A nanobody against precorrin-2 dehydrogenase

The starting design is a nanobody that meets its target, precorrin-2 dehydrogenase from an unclassified Clostridium, mainly through its CDR3 loop. All structures and binding effects here are computational predictions, with no experimental measurement behind them.

Target sequence: MYNRINVQSQKDRLGRREIVAYFPLFFELEEKWVLVVGAGSVASRRIRVLLEFGARVAAVAPESSFLEGAAGEKDKRLLVLDSVPEEGFQTPPGADSVRLYWLRGTYEMFRERLFSPSSPSFFLVIAASGAEKTDSLAACDGRTKGAFVNVASDRLQSDFYFPGIAQAGSVTAGITAGGRDHRLARQASEAVRELFAQKEKDWERENSGQKNAGRENCLGNLKAERRKDQDRGKTRKGERLDE

Starting nanobody: DVQLVESGGGLVQAGGSLRVSCAASGRTVSTYAIGWFRQAPGKEREFVAAISLSDGSTYYADSVKGRFTISRDSAKNTVYLQMNSLKPEDTAVYYCAATNFFNPALVALPIMYEYWGQGTQVTVSS

Predicted complex (target, then binder):
């Protein structure tokens, strides 16, 4: 039995229960806006996941080797902003293809304009700057405007856990260690990715129709063997059927 | 963590061929995709080609289609870039990089790649 004194003490200290069961759901992020405050290792990994799932991402950081590298690309899907118009954060005309916006500066510089009425509504706010005051401010701002909030360093301020992701074809898994251990969640995600990779190879062998090359069956020679065409180049992973 | 080591760079005459290799290591590396990027002096890093280590799917930049072939040795987690009909414009440092994702819409973006090799020089003389 869990120690009731410990549970009561944690609850009283923070005004909320220490242990919360979070239900795993999948959301469509295509065309939804996500604010990421920070650009360190946690933030950069999360930005990659968000982009993979089709989100529009606003990343706020004064400096980032991660974002500096991307800003030098020829691809116009990244836009660097040193300022935001007085009326609010808006997509520039002709920038429909842009998926990642780097607001180069501190969160405090941009916060009022990011949450102005003419700015897009953020579906998620991810506070991962590493500065406790800044992260708490972003969490409060986001929640006030109806976003779901994650504070990378503080699960008690978070509405959800950001999962580790594993994919194989149409199959997606999200993995969490309850917000307590990012390293464990990453290790578990890697293990699941390995499992999926092995199963995908097994599924491909089973679907290849058996390589019975050279085998003939005197059953009227009707058993013409179908050699699996090793034409995996004609069937790309992104083109595989769902299911 | 994933580690990547390029090899096979060198000097080659225009019209010639060269193969560069990327040796990938790490417990989960077989679940990654490997991309090749190149960077000429004074230019932005550009995508060349990518291959998924899990299913062998490939993608090529338009500038190299028909001339370059990316392939893998699945037993060794080694990726090869066979470069044929080389042009002086192909002169660059070639980098391999690894990502957990293989989305055709994003695979050419360096930002999607978490791990990078140190590069190998390819020089195509006229």
């Amino acid at each position: 039995m869990y120690n009731r004194i410990n549970v009561q003490s944690q609850k009283d200290r923070l005004g909320r229960r220490e242990i919360v069961a979070y239900f795993p759901l999948f959301f469509e992020l295509e065309e939804k806006w996500v604010l990421v405050v920070g650009a360190g290792s946690v933030a950069s990994r999360r930005i990659r996941v968000l982009l993979e799932f089709g989100a529009r991402v606003a990343a706020v950081a004064p400096e980032s080797s991660f974002l500096e590298g991307a800003a030098g690309e020829k691809d116009k899907r990244l836009l660097v902003l040193d300022s935001v118009p007085e009326e609010g954060f808006q997509t520039p005309p002709g920038a429909d293809s842009v998926r990642l916006y780097w607001l180069r500066g501190t969160y405090e510089m941009f916060r009022e304009r990011l949450f102005s009425p003419s700015s897009p509504s953020f579906f998620l706010v991810i506070a991962a700057s590493g500065a406790e005051k800044t992260d708490s401010l972003a969490a409060c701002d986001g929640r006030t405007k109806g976003a779901f909030v994650n504070v990378a360093s503080d699960r008690l301020q978070s509405d959800f856990y950001f999962p580790g992701i594993a994919q194989a074809g149409s199959v997606t898994a999200g993995i969490t260690a309850g917000g307590r251990d990012h390293r464990l969640a990453r290790q578990a995600s890697e293990a699941v990715r390995e499992l999926f990779a092995q199963k995908e190879k097994d599924w491909e062998r089973e679907n290849s129709g058996q390589k019975n090359a050279g085998r003939e069956n005197c059953l009227g020679n009707l058993k013409a063997e179908r050699r699996k065409d090793q034409d995996r180049g004609k069937t790309r992973k992104g083109e595989r059927l769902d299911e | 963590d994933v580690q990547l080591v390029e090899s096979g760079g060198g000097l080659v005459q225009a019209g010639g061929s060269l193969r560069v290799s990327c040796a990938a290591s790490g417990r989960t590396v077989s679940t990654y995709a490997i991309g090749w990027f190149r960077q000429a002096p004074g230019k932005e890093r550009e995508f060349v080609a990518a291959i998924s280590l899990s299913d062998g799917s490939t993608y090529y930049a338009d500038s190299v289609k028909g001339r370059f072939t990316i392939s893998r040795d699945s037993a060794k987690n080694t990726v090869y870039l066979q470069m044929n009909s080389l042009k002086p414009e192909d002169t660059a440092v070639y980098y391999c990089a690894a990502t957990n994702f293989f989305n055709p819409a994003l695979v050419a973006l360096p930002i999607m790649y978490e791990y990078w090799g140190q590069g190998t020089q390819v020089t195509v003389s006229s």

Numbering runs sequentially along each chain, not by an antibody scheme. CDR3 lies across target helix residues Arg48, Leu51, Glu52, Phe66 and Ala70 and reaches the loop at Asp75 and Arg77. CDR1 rests near target Glu194, and the framework near target Lys74. The starting design is our first lead.

1. Q: Binder Asp55, in CDR2, sits near the like-charged target Glu200, while Glu114, in CDR3, touches target Arg45 and Arg48 and forms a salt bridge with Arg186. Is Asp55Glu + Glu114Asp predicted to improve on the current lead? A: No, it is a large step backward. No reliable binding arrangement emerges. Both charges are preserved, so side-chain length may matter at one or both sites.

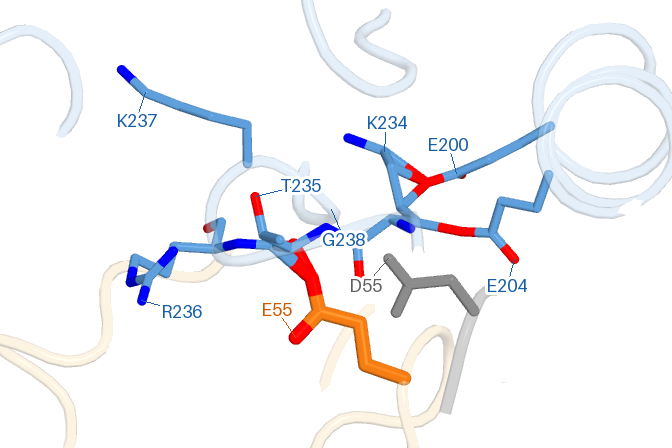
Asp55Glu near target Glu200 and Arg236, with the old side chain gray, the new one orange and target residues blue. These views use one predicted model apiece and draw its polar contacts as dashes; the description keeps to bonds found in a majority of the models.

2. Q: Binder Ala105 hydrogen-bonds through its backbone to target Arg77, and Glu114 faces the three arginines. Does Ala105Ser + Glu114Met help, hurt or make no difference to predicted binding? A: It hurts badly. Ser105 keeps the backbone bond, but Met114 touches only Arg48, and binder Tyr115 loses its hydrogen bond to target Arg186. Removing an acid from such positive surroundings is a plausible cause.

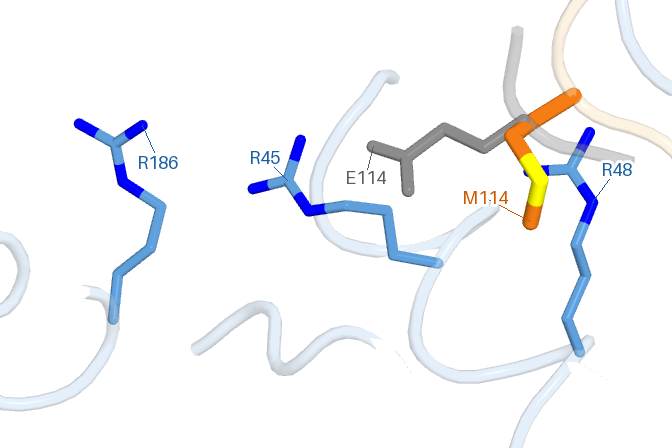
Glu114Met with target Arg45, Arg48 and Arg186.

3. Q: Binder Ser54 grazes target Ala197, Glu200 and Lys201, and Tyr115 bonds to Arg186. With Ser54Tyr + Tyr115Arg, would the modelled complex be more or less stable? A: Much less stable. Tyr54 gains hydrogen bonds to target Gly169 and Glu200, but Arg115 finds no lasting partner, perhaps repelled by Arg186. The binder shifts, and several CDR1 contacts go.

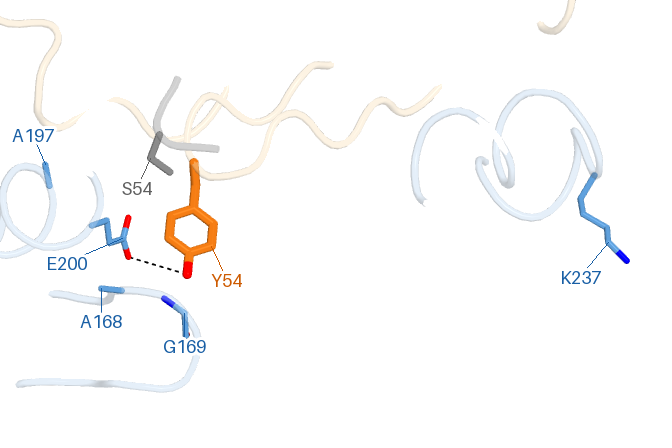
Ser54Tyr with target Ala168, Gly169 and Glu200.

4. Q: Binder Pro110 rests on target Glu73, and Met112 on Arg48, Leu51 and Glu52. How is Pro110Tyr + Met112Asp predicted to bind, compared with the current lead? A: Far more weakly. The candidate has no dependable placement. Losing proline may loosen the loop, while aspartate would put a charge against greasy Leu51 and acidic Glu52.

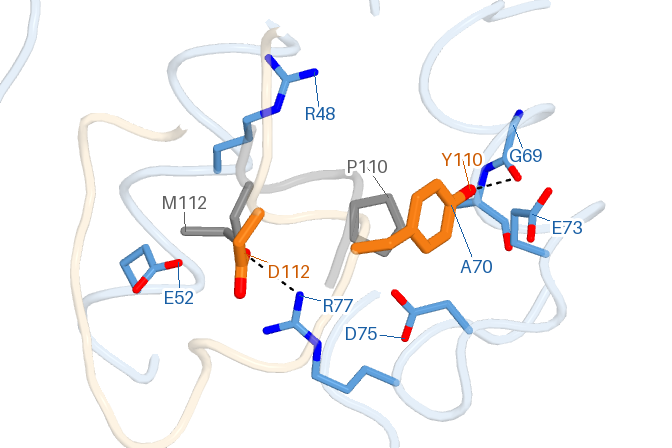
Pro110Tyr + Met112Asp with target Arg48, Glu52 and Glu73.

5. Q: Binder Phe101 lies against target Arg48, Val49 and Glu52, and Leu109 against Asp75 and Arg77. Where does Phe101Tyr + Leu109Phe land in the predictions, relative to the current lead? A: Above it, and both replacements carry forward. Tyr101 keeps the same partners, and Phe109 also reaches target Leu78. The binder resettles, its Glu44 forming a salt bridge with target Lys74 and its Phe102 backbone bonding to Glu52. Fuller aromatic packing may explain the gain, though neither replacement is tested alone.

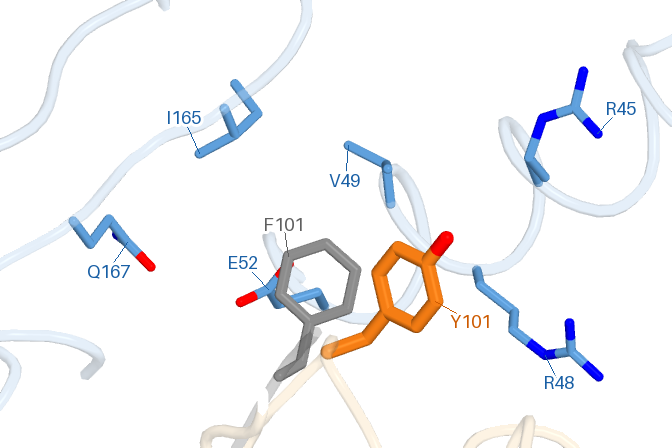
Phe101Tyr with target Arg48, Val49 and Glu52.

6. Q: Binder Phe102 and Ala108 make backbone hydrogen bonds to target Glu52 and Arg77, respectively. Is Phe102Leu + Ala108Gly a predicted improvement? A: No, it is roughly equal, and the current lead stays. Gly108 keeps its bond, while Leu102 only brushes Glu52. Regained CDR1 contacts may offset that loss, and neither original side chain appears essential.

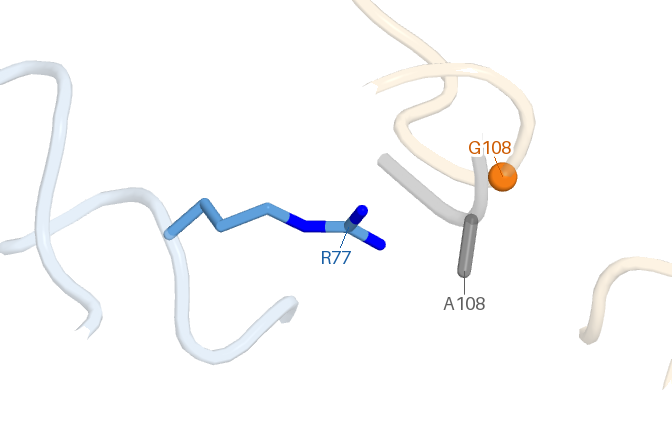
Ala108Gly beside target Arg77.

7. Q: Binder Phe109 covers target Asp75, Arg77 and Leu78. Ile111 nestles against target Phe66 and Ala70, its backbone bonded to Arg48. Is Phe109Tyr + Ile111Val expected to help, hurt or be neutral? A: It hurts greatly. Tyr109 adds hydrogen bonds to the backbone of Arg77 and Leu78, and Val111 also touches target Leu100. However, the binder moves, losing the Lys74 salt bridge and Pro110's contact with Glu73. The new bonds may come at the expense of the wider fit.

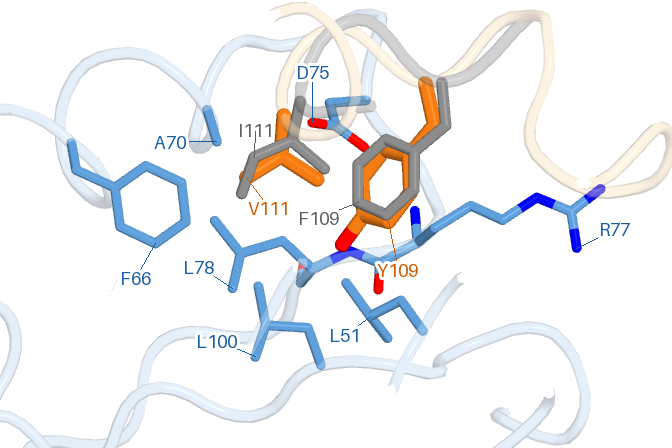
Phe109Tyr + Ile111Val with target Phe66, Ala70, Arg77 and Leu78.

8. Q: Binder Ile111 sits on target Phe66 and Ala70, and Met112 now on Leu51 and Glu52. Would Ile111Leu + Met112Leu make the computed complex more or less stable? A: Far less stable. Both leucines keep those partners, and Leu112 adds target Arg48, so their own contacts do not explain the drop. Altered branching may displace the loop, since binder Tyr101 loses Arg48 and Phe102 loses its bond to Glu52.

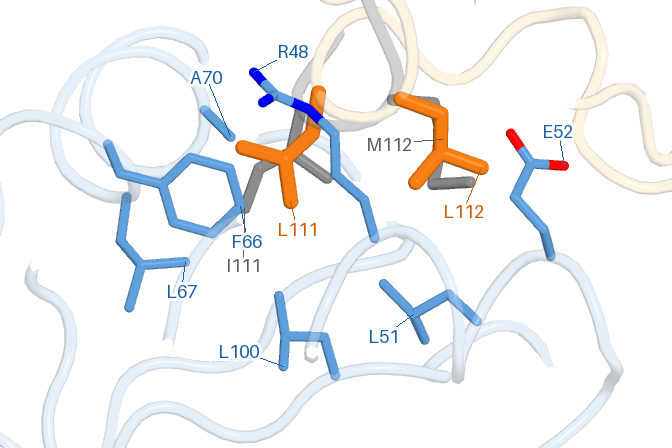
Ile111Leu + Met112Leu with target Leu51, Glu52, Phe66 and Ala70.

9. Q: Binder Tyr101 spans target Arg48, Val49 and Glu52, and Phe102's backbone bonds to Glu52. How does predicted binding of Tyr101Ala + Phe102Asn compare with the current lead's? A: It is weaker. Asn102 keeps the backbone bond and adds a hydrogen bond to target Gln167, but Ala101 scarcely reaches Glu52. The missing ring probably leaves the helix poorly covered.

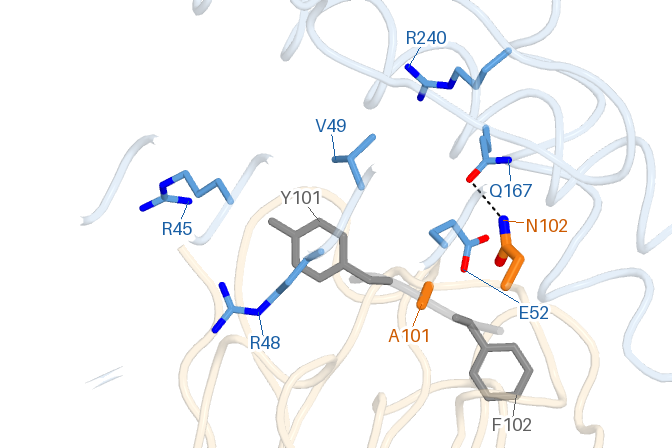
Tyr101Ala + Phe102Asn with target Arg48, Val49, Glu52 and Gln167.

10. Q: Binder Asp55 now has no persistent target partner, while Ile111 occupies the Phe66 and Ala70 patch. Where do the predictions put Asp55Ser + Ile111Tyr? A: Far below the current lead. No convincing complex forms. Tyrosine may be too bulky and polar for this greasy patch, although Ser55 could contribute.

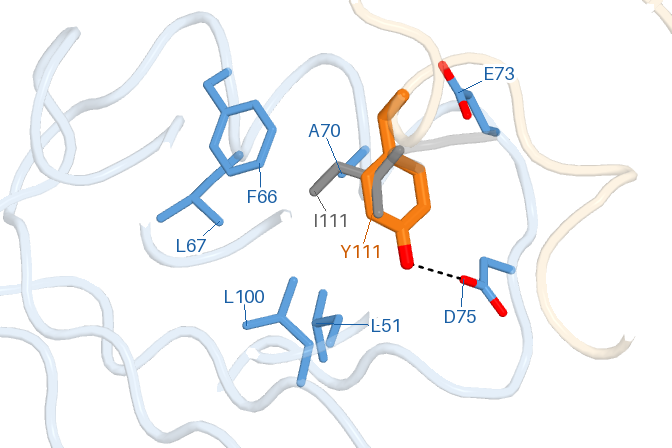
Ile111Tyr with target Phe66, Leu67, Ala70 and Leu100.

11. Q: Binder Asp55 is unengaged, and Tyr101 covers target Arg48, Val49 and Glu52. Is Asp55Trp + Tyr101Asn predicted to improve matters? A: No, it is a step backward. Trp55 settles against target Gly169, Glu200 and Glu204, hydrogen-bonding to Glu200. Asn101 bonds to Glu52 but gives up Val49. These additions apparently cannot make up for the lost ring and the Lys74 salt bridge, which also goes.

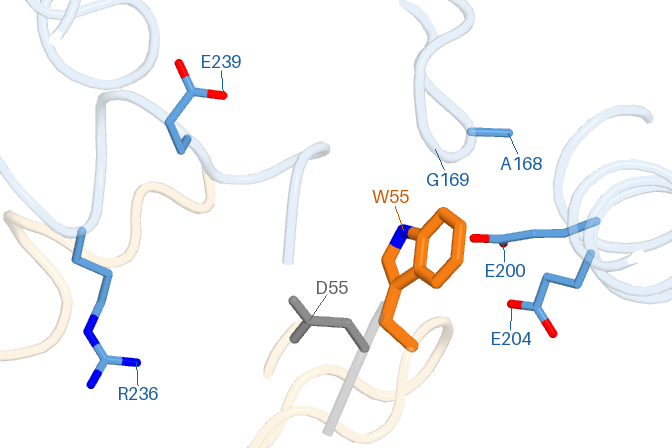
Asp55Trp with target Gly169, Glu200 and Glu204.

12. Q: Binder Tyr101 and Phe102 both meet target Glu52, with Tyr101 also on Arg48 and Val49. Should we expect Tyr101Arg + Phe102Gly to help, hurt or be neutral? A: It hurts severely. Arg101 keeps all three partners and forms a salt bridge with Glu52, and Gly102 retains the backbone bond. The contacts offer little explanation; repulsion from Arg48 or a floppier loop may be responsible.

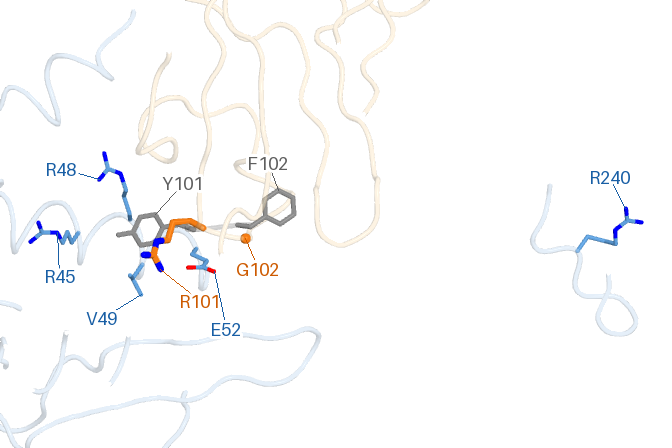
Tyr101Arg + Phe102Gly with target Arg48, Val49 and Glu52.

13. Q: Binder Tyr32, in CDR1, skims target Gln167 and Arg240, and Ile111 lies on Phe66 and Ala70. With Tyr32Lys + Ile111Leu, would the modelled complex be more or less stable? A: More stable, and both replacements carry forward. Lys32 forms a salt bridge with target Glu52 and a hydrogen bond to Gln167. Leu111 keeps the old contacts and adds target Leu100. Leu111 also appeared in candidate 8, so Met112Leu may have been costly there, Lys32 may supply the gain here, or both.

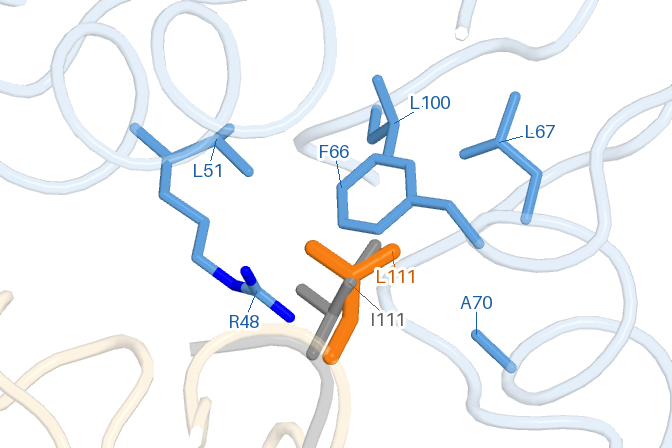
Ile111Leu with target Phe66, Ala70 and Leu100.

14. Q: Binder Asn100 lightly touches target Glu52, and Leu106 rests on Leu51, Arg77 and Arg99. How is Asn100Gln + Leu106Tyr predicted to bind, compared with the current lead? A: More weakly. Both positions keep their partners, but binder Asn103 loses its hydrogen bond to the backbone of target Leu51. The larger side chains may nudge the loop.

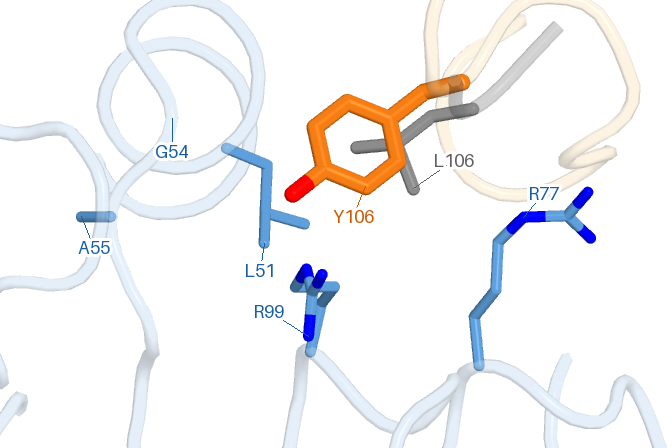
Leu106Tyr with target Leu51, Arg77 and Arg99.

The best design overall is candidate 13, carrying Tyr32Lys + Phe101Tyr + Leu109Phe + Ile111Leu. It is predicted to bind better than the start, with a confidently modelled interface.

Final nanobody: DVQLVESGGGLVQAGGSLRVSCAASGRTVSTKAIGWFRQAPGKEREFVAAISLSDGSTYYADSVKGRFTISRDSAKNTVYLQMNSLKPEDTAVYYCAATNYFNPALVAFPLMYEYWGQGTQVTVSS

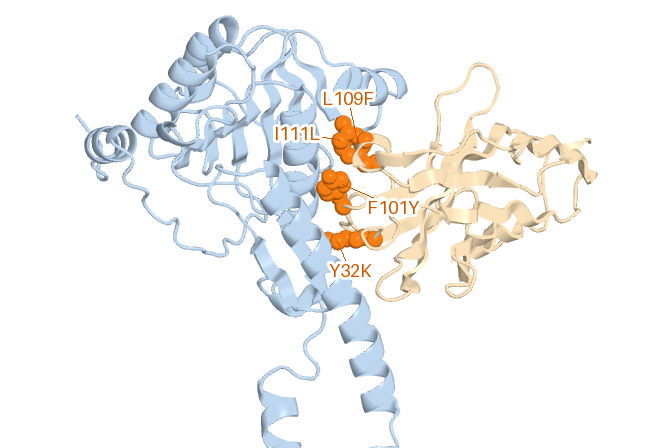
The final complex, with the target pale blue, the binder pale orange and side chains that differ from the start as orange spheres.

What does this target want? The predictions favor a CDR3 that covers the helix at target Arg48 to Glu52, with an aromatic ring at binder position 101 and methionine at 112. They favor leucine at 106, phenylalanine at 109, proline at 110 and, together with Lys32, leucine at 111 against target Phe66, Ala70 and Leu100. Around this core, binder Lys32 pairs with target Glu52, Arg27 with Glu190, Glu44 with Lys74 and Arg45 with Glu73. Glutamate remains preferred at binder 114, although it finally touches only target Arg48.

The predictions disfavor candidates with small or charged residues at binder 101, tyrosine at 111, aspartate or leucine at 112, or arginine at 115, bearing in mind that every replacement came paired with another. Extra hydrogen bonds often accompany weaker predicted binding, so judge each by whether the rest of the interface survives.